# Side-chain replacements in a minibinder for an Acetobacteroides lipocalin-like protein

## The starting design

The target was a lipocalin-like protein from Acetobacteroides, possibly one domain of it, and the binder had 87 residues. All structures and binding changes here were computed, not measured.

Target sequence: MRKLFFAIAVACIGVFATSCDKNEDGTPIIPTISATIDSQEWVGIAPKGILTGGVLTIASTSLDGKAVTITVNGDKEGTYELNPLLLKTQCGAVYKPSLLNSEEASLISSNGKVIITKFDTNKKRVSGTFEFNLTNSAAAIGQITKGTFSDVSYSTVQ

Starting binder: HSKEMKKMMKIYDTYQEHKANVAIGQVFIEVGKDIEEELKEIEDDDDSDVDEDTKKLMKISTILNYILGHLILAVAPYLFIRKLNNV

Predicted starting complex, target first:
């Protein structure tokens, strides 16, 4: 078994450990993230956010090492456009088809959006949707659609 | 013209990839911290019924997440510089 799969299995255990928070009805708060990437279902395990300087980054990987990183320039509910030509924004996303195999090139978001539908500063949880086109430096070559994340825990980092 | 624009796009892509690698490494560290904190709460709670095998797995998971996270963060700047030199 590849070392990447072992590390991902360990991150699955981390998802169990971080679910000790409870909804008001006593059920566990389970963070999720998923999408369709080029007509294939992608499900991330152990999604986690990092908030620093008003910029939120959410990252997760699937069990087979497909990683998605989403960055938005904001810490509140709203729509964040992913457009590299809007030079003042820090909103973008990266898809890594293989987390540790550097021979598979990462794909970068072009046009798209992230919608944050819940930003809970008390429980430090964020939820929303995302969709965008994927490109390399030569051409648009894919897309992420039907992206959702729910109750993703974030840490504030100074 | 066009060759300079393609080079700038490759630099932009390489930088975005680097930021993603850093974020992934940081996520592993933060997951390790979350597991460690939950394990401490379990061990401090006399009413907890979590078995010893689960606690052992949580300890191993904490360590492996820290190791992987710090390894990724240590290697990320080297990969970034190497890819910039090949642009």
């Amino acid at each position: 078994m590849r070392k990447l799969f072992f590390a991902i299995a360990v991150a699955c255990i981390g998802v169990f450990a971080t679910s000790c928070d409870k909804n008001e009805d006593g059920t566990p708060i389970i963070p999720t993230i998923s999408a369709t990437i080029d007509s294939q279902e992608w499900v991330g395990i152990a999604p986690k956010g990092i908030l620093t300087g008003g910029v939120l980054t959410i990252a997760s990987t699937s069990l087979d090492g497909k990683a998605v990183t989403i960055t938005v320039n904001g810490d509140k509910e709203g729509t964040y456009e992913l457009n590299p030509l809007l030079l003042k924004t820090q909103c973008g996303a990266v898809y890594k088809p293989s987390l540790l195999n550097s021979e598979e090139a990462s794909l970068i978001s072009s046009n798209g959006k992230v919608i944050i539908t819940k930003f809970d500063t008390n429980k430090k949880r964020v939820s929303g949707t995302f969709e965008f086109n994927l490109t390399n430096s030569a051409a648009a070559i894919g897309q992420i659609t039907k992206g959702t994340f729910s109750d993703v825990s974030y840490s504030t980092v100074q | 013209h066009s060759k300079e624009m393609k080079k700038m796009m490759k630099i932009y892509d390489t930088y975005q990839e680097h930021k993603a690698n850093v974020a992934i490494g940081q996520v592993f560290i933060e997951v390790g911290k979350d597991i460690e904190e939950e394990l401490k709460e379990i061990e401090d709670d006399d009413d907890s019924d979590v078995d010893e095998d689960t606690k052992k797995l949580m300890k191993i998971s904490t360590i492996l997440n820290y190791i992987l996270g710090h390894l990724i963060l240590a290697v990320a700047p080297y990969l970034f510089i190497r890819k910039l030199n090949n642009v």

The binder's first helix lay across the target's strands and loops. Near its beginning, binder D13 and Q16 met target I108, while binder E17 and N21 made polar contacts with target K96. Farther along, binder V27, E30 and D34 gathered around target K48. Every replacement below was made in the binder, on the best design so far.

## Helix 1 around target K48 and K96

The first variant combined D34I and E38I. Binder D34 had formed a salt bridge with target K48, and binder E38 had touched target C20. The predicted change in binding was a decrease. The binder shifted, with I38 still against target C20 but I34 only grazing target K48. Losing the charge pair was a plausible cost.

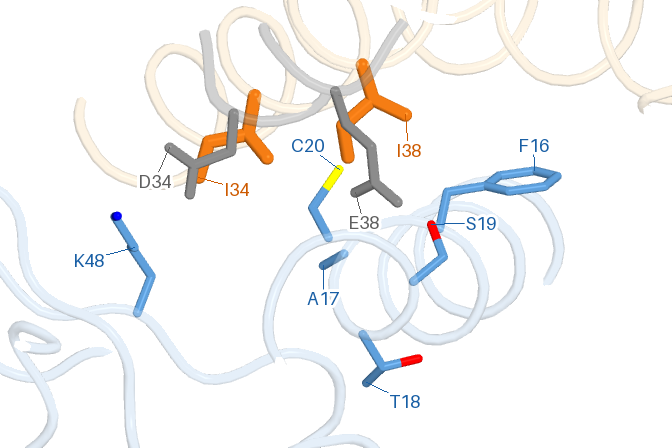
D34I and E38I near target K48 and C20, with old side chains gray, new ones orange and target residues blue. These views use one predicted model apiece and draw its polar contacts as dashes; the discussion ignores those that don't recur across predictions.

V27T came with L68K. Binder V27 had rested on target K48, while L68, in helix 2, had no steady contact. This binder was predicted to hold the target far more loosely, and no reliable placement emerged. Both replacements put polar groups in place of hydrocarbon, which could have disturbed the interface or the binder's own packing.

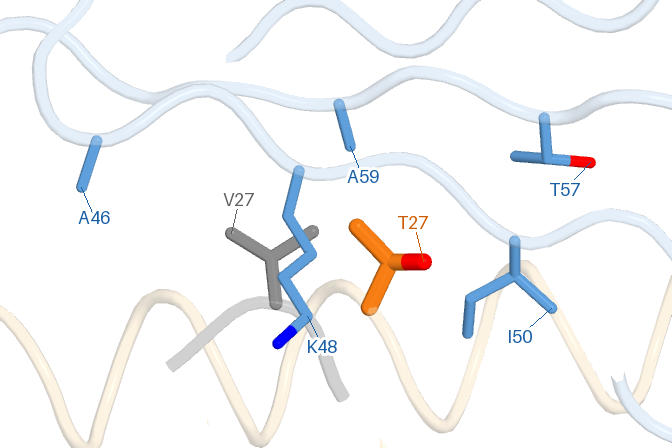
V27T near target K48, I50 and A59.

E17Q and V27I altered the same valine and a glutamate that had formed a salt bridge with target K96 and a hydrogen bond with target S106. The variant was modelled as engaging the target much less strongly, without a dependable pose. Glutamine cannot supply the charge for that bridge, though the larger isoleucine may also have contributed.

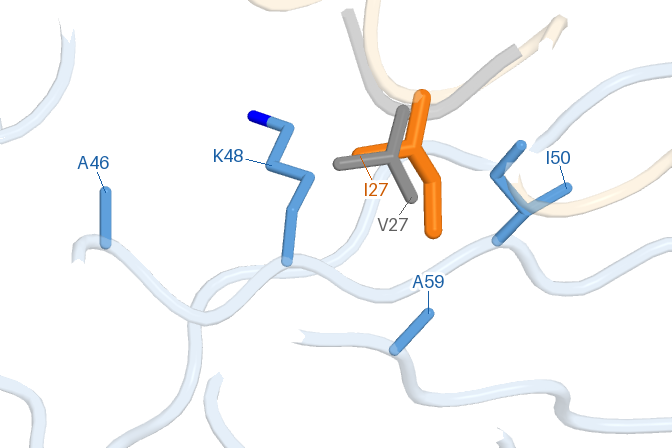
V27I near target A46, K48 and I50.

Next came E30M and V31F. Binder E30 had touched target K48 and hydrogen-bonded to target S155, while V31 had only brushed target A46. The pair was predicted to strengthen binding and became the best design so far. Binder M30 lay against target K48 and I50, and F31 reached target I13, F16, A17 and A46. In helix 2, L79 gained contact with target S102, and R82 a salt bridge with target E103. Added hydrophobic contact probably helped, though neither replacement could be credited alone.

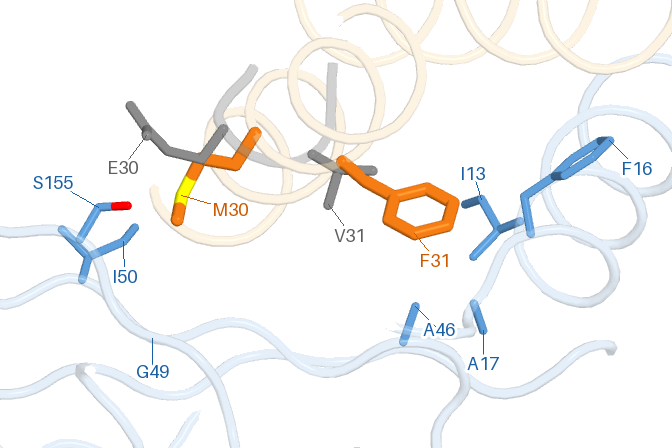
E30M and V31F near target I13, F16, A46 and I50.

## The middle of helix 1 and helix 2

A20L was paired with L57I. Binder A20 had sat against target T69 and V94, and binder L57 against target F16. The replacements greatly weakened predicted binding, leaving the complex uncertain. Leucine may have been too large for the space that alanine occupied against the strands.

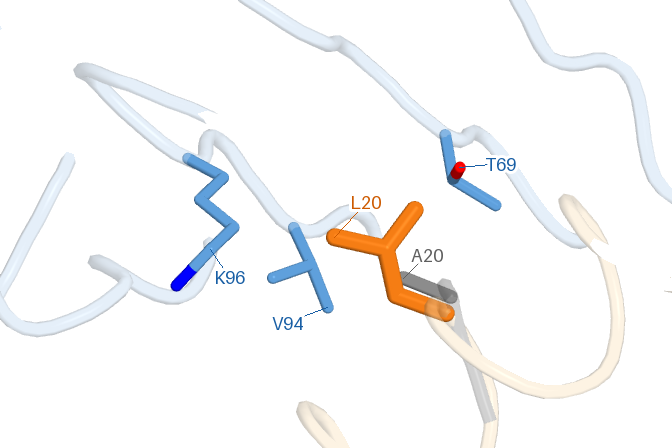
A20L near target T69, V94 and K96.

E17M and M30I changed the binder's partner for target K96 and S106, and its methionine on target K48 and I50. The computed effect was a large drop in binding, with no trustworthy pose. As with E17Q, the charge facing target K96 was gone, which suggested a shared cause without isolating it.

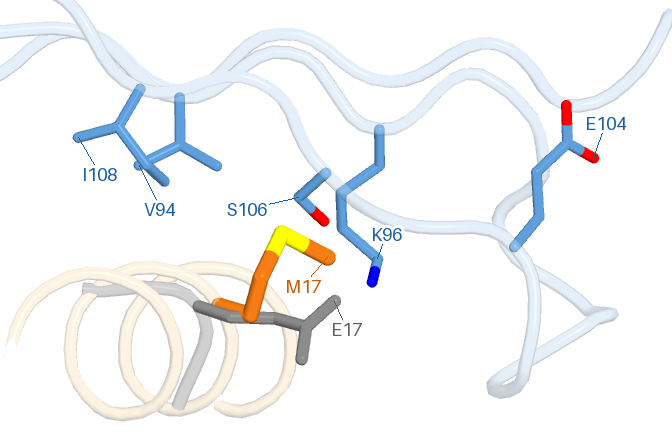
E17M near target K96 and S106, with the variant laid onto the earlier design's pose.

N65D and I67L both lay in helix 2, where N65 had touched target I13 and I67 had skimmed target F5. A much looser hold was predicted, and the binder could not be placed with confidence. Aspartate would have brought a charge, which is costly to bury, up to the target's hydrophobic N-terminal helix.

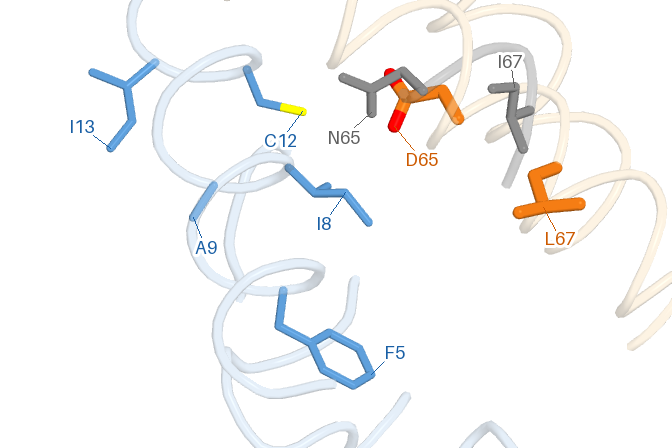
N65D and I67L near target F5, I8 and I13.

M30E restored the starting glutamate in place of the methionine on target K48 and I50, while L79E replaced the leucine on target S102. The variant was expected to engage the target far less strongly, and its position was unresolved. The starting design had docked with E30, so suspicion leaned toward E79, which might have repelled target E103 and E104.

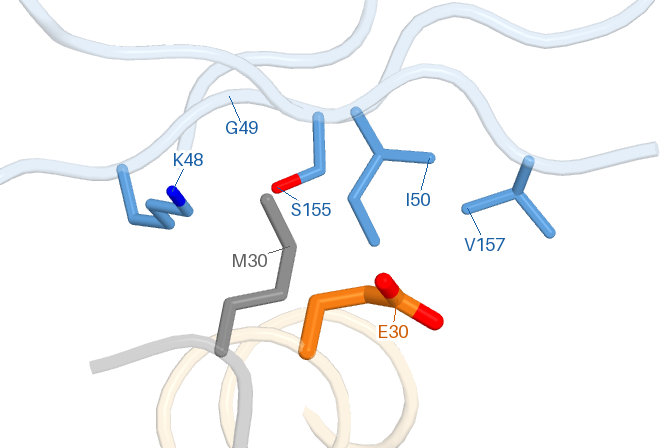
M30E near target K48, I50 and S155.

M9I and V27S replaced the residues resting on target S137 and K48, respectively. They were predicted to weaken binding sharply and gave no credible complex. Serine offers less nonpolar surface than valine for the hydrocarbon stem of a lysine, but the branched isoleucine could also have been responsible.

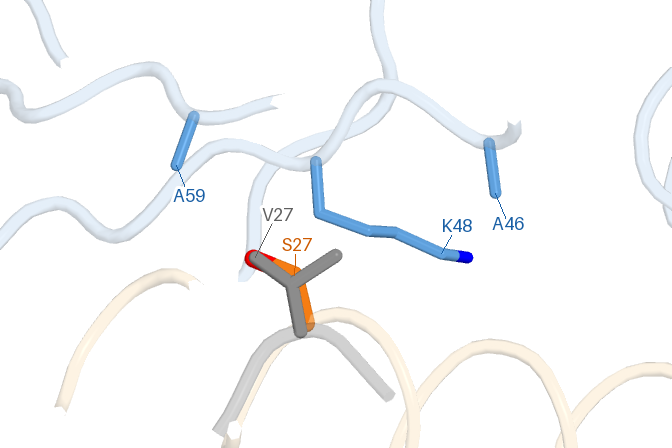
V27S near target A46, K48 and A59.

## Contacts with target L99 and the N-terminal helix

I24N was combined with L57V. Binder I24 had leaned on target L99, and binder L57 on target F16. Modelled binding fell steeply, and no pose was well supported. Asparagine is a poor partner for leucine, and valine has less reach than the residue it replaced, so either change could have cost hydrophobic contact.

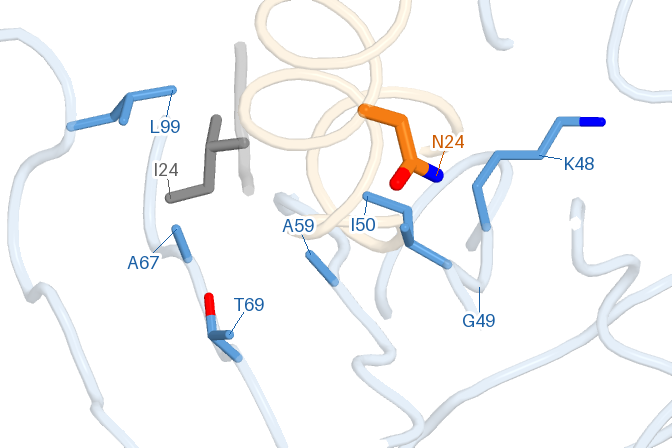
I24N near target A67 and L99, with the variant laid onto the earlier design's pose.

M9T and F31L changed the methionine on target S137 and the ring that touched target I13, F16, A17 and A46. The predicted change was a large decrease, again without a reliable arrangement. Both variants that altered binder M9 had now fared badly, but there were no new contacts to explain why.

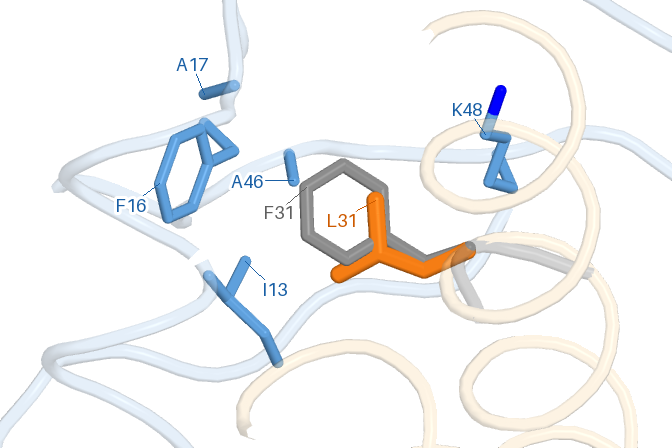
F31L near target I13, F16 and A46, with the variant laid onto the earlier design's pose.

F31V returned that same ring to the starting valine, and N65L replaced the asparagine against target I13. This binder was predicted to hold the target far more tightly and became the best design so far. The pose shifted, leaving binder V31 on target A46 and K48 and binder L65 on target I8. Binder F28 lost target I13, and binder I35 and L57 lost target F16, but binder I35 and E38 gained target V15, with E38 also reaching target T18. Leucine probably suited the hydrophobic helix better than asparagine, and the smaller valine may have allowed the rearrangement.

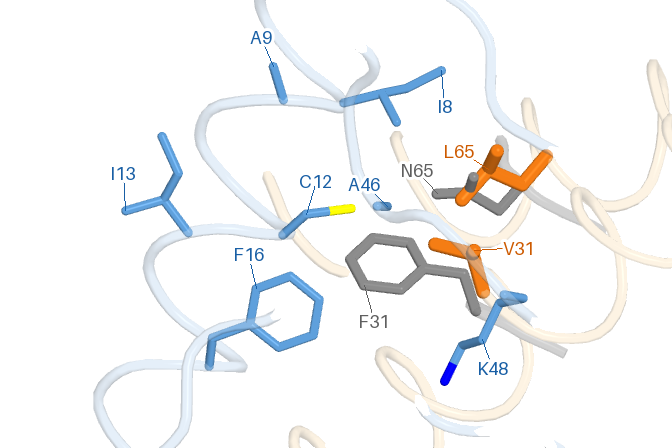
F31V and N65L near target I8, I13, A46 and K48.

A20L was then tried with D34Q, altering the alanine on target T69 and V94 and the aspartate paired with target K48. The variant was computed to engage the target much less strongly, with no convincing pose. Crowding at binder position 20 would fit both A20L results, although this variant also gave up a salt bridge.

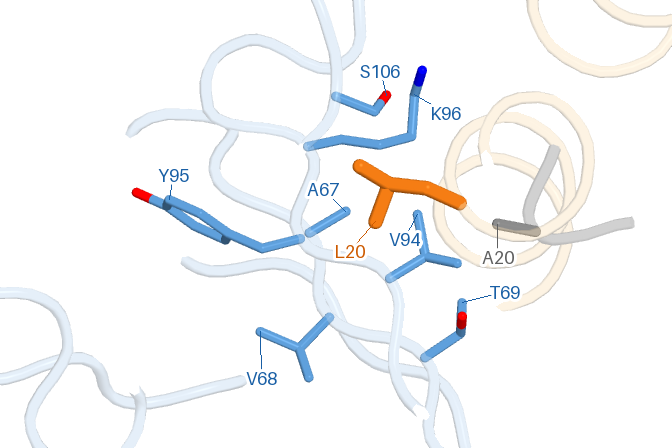
A20L near target T69 and V94, with the variant laid onto the earlier design's pose.

Q16M came with S61L. Binder Q16 had touched target I108, while binder S61 had touched target I8 and hydrogen-bonded to the backbone of target A7. The pair was predicted to leave binding about the same and was not kept. Binder M16 added target V94, and L61 lay along target I8, A11 and C12. However, the hydrogen bond disappeared, as did contacts from binder E38, L57 and L64 to target V15, V10 and L4, respectively. Gains and losses seemed to cancel.

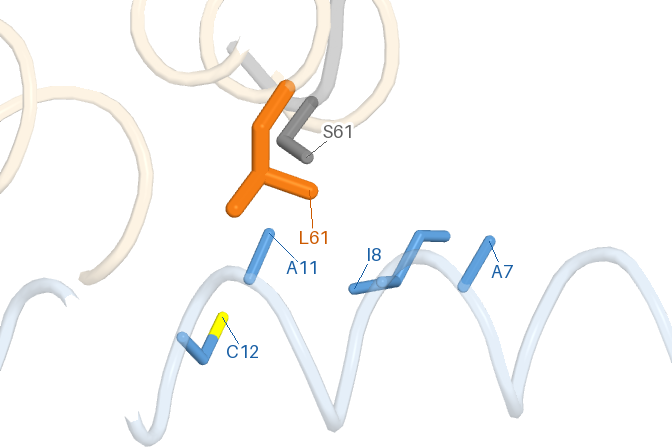
S61L near target A7, I8, A11 and C12.

## The two ends of the helix 1 interface

D34S and E38I replaced the salt-bridge partner of target K48 and a glutamate that touched target V15 and hydrogen-bonded to target T18. They greatly weakened predicted binding. The binder moved, neither new residue held a steady contact, and binder L57 and S61 lost their hold on target V10, A7 and I8. The two acidic residues may have helped fix the binder's position.

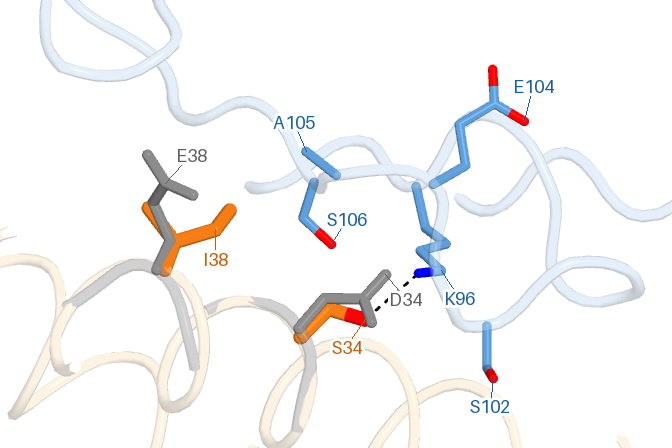
E38I and D34S with target K96, S102, E104 and S106, the old binder laid onto the new pose.

V31F and D34S changed the valine on target A46 and K48 and, again, the aspartate paired with that lysine. The computed change in binding was a decrease. Binder F31 added target C12 and F16, and S34 hydrogen-bonded to target K48. Binder V27 and E38 gained target A59 and S19, but binder L57 and S61 lost target A7 and I8. A neutral hydrogen bond may have been a poor substitute for the salt bridge, or the ring may have disturbed the helix contacts.

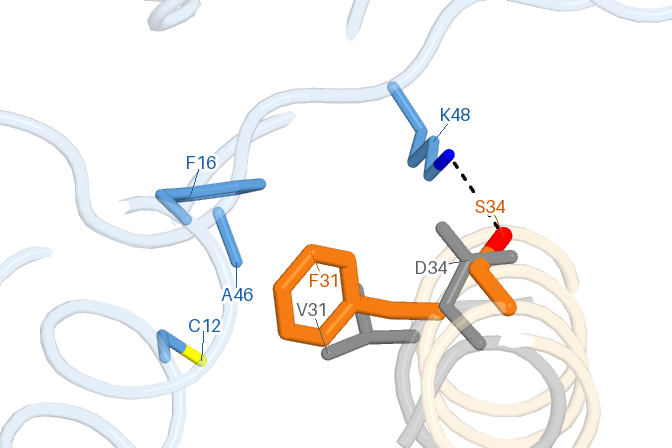
V31F and D34S near target C12, F16, A46 and K48.

D13Q was paired with M30E. Binder D13 had touched target I108, N136 and S137, hydrogen-bonding to the serine, and binder M30 had covered target K48 and I50. The predicted hold was about as tight as that of the best design so far, which stayed in place. Binder Q13 preserved the hydrogen bonds, E30 traded target I50 for a hydrogen bond to target S155, and binder V27 picked up target I50 and A59. Binder I24 lost target A67, and binder E17 lost its salt bridge to target K96, so that bridge was apparently dispensable here.

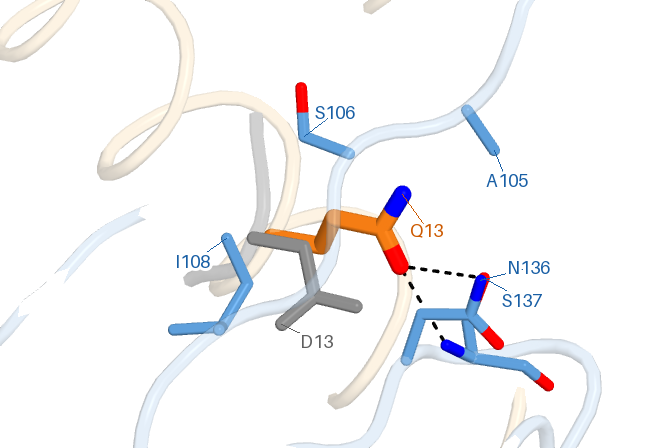
D13Q near target I108, N136 and S137.

V27M and L57Y replaced the valine on target K48 and the leucine on target A7 and V10. The variant was modelled as engaging the target about as strongly as the best design so far, and was not adopted. Binder M27 extended to target A59 and S60, and binder F28 gained target T61. Binder Y57 only grazed target A7 and A11, and binder S61 lost its hydrogen bond to target A7. Better coverage of the strands may have offset poorer contact with the helix.

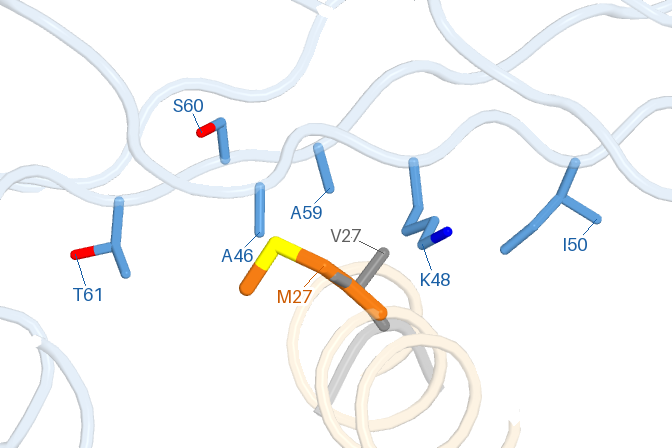
V27M near target K48, A59 and S60.

## The final design and what the target wants

The best design overall came from the F31V and N65L variant. With position 31 back to valine, it differed from the start only by E30M and N65L. It was predicted to bind far better than the start, with a confidently modelled interface.

Final binder: HSKEMKKMMKIYDTYQEHKANVAIGQVFIMVGKDIEEELKEIEDDDDSDVDEDTKKLMKISTILLYILGHLILAVAPYLFIRKLNNV

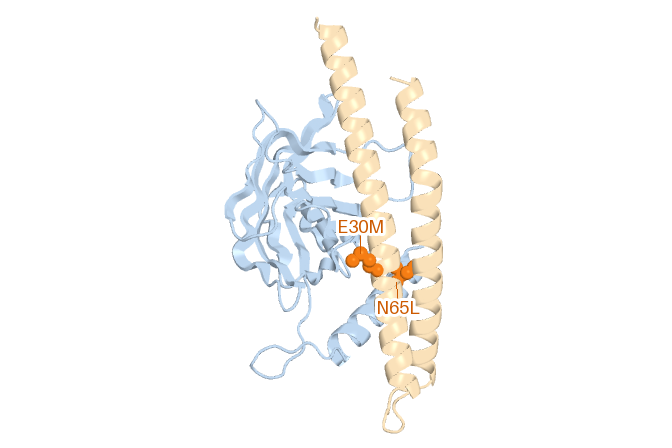
The final complex, with the target pale blue, the binder pale orange and side chains that differ from the start as orange spheres.

The predictions favored a binder that covered the target's strands with helix 1 and met its hydrophobic N-terminal helix with nonpolar side chains, notably L65 on target I8, supported by binder I35, L57 and L64. Because replacements always came in pairs, each single-position preference remained an inference.

On helix 1, the favored pattern was a small residue at 20, a hydrophobic one at 24, and valine at 31 alongside L65. Methionine at 9 and valine or methionine at 27 also fitted the results. Acidic side chains were favored at 34 for target K48, at 17 near target K96 and S106, and at 38 by target T18, although one variant lost the K96 bridge without a net predicted cost. Binder positions 13, 16, 30 and 61 accepted alternatives in some combinations.

The predictions argued against bulk at binder position 20, neutral residues at 17 or 34, polar ones at 24 or 27, isoleucine or valine at 57, and negative charge at 65 or 79. Larger hydrophobic side chains did not reliably improve predicted binding, since their new contacts often came with losses elsewhere.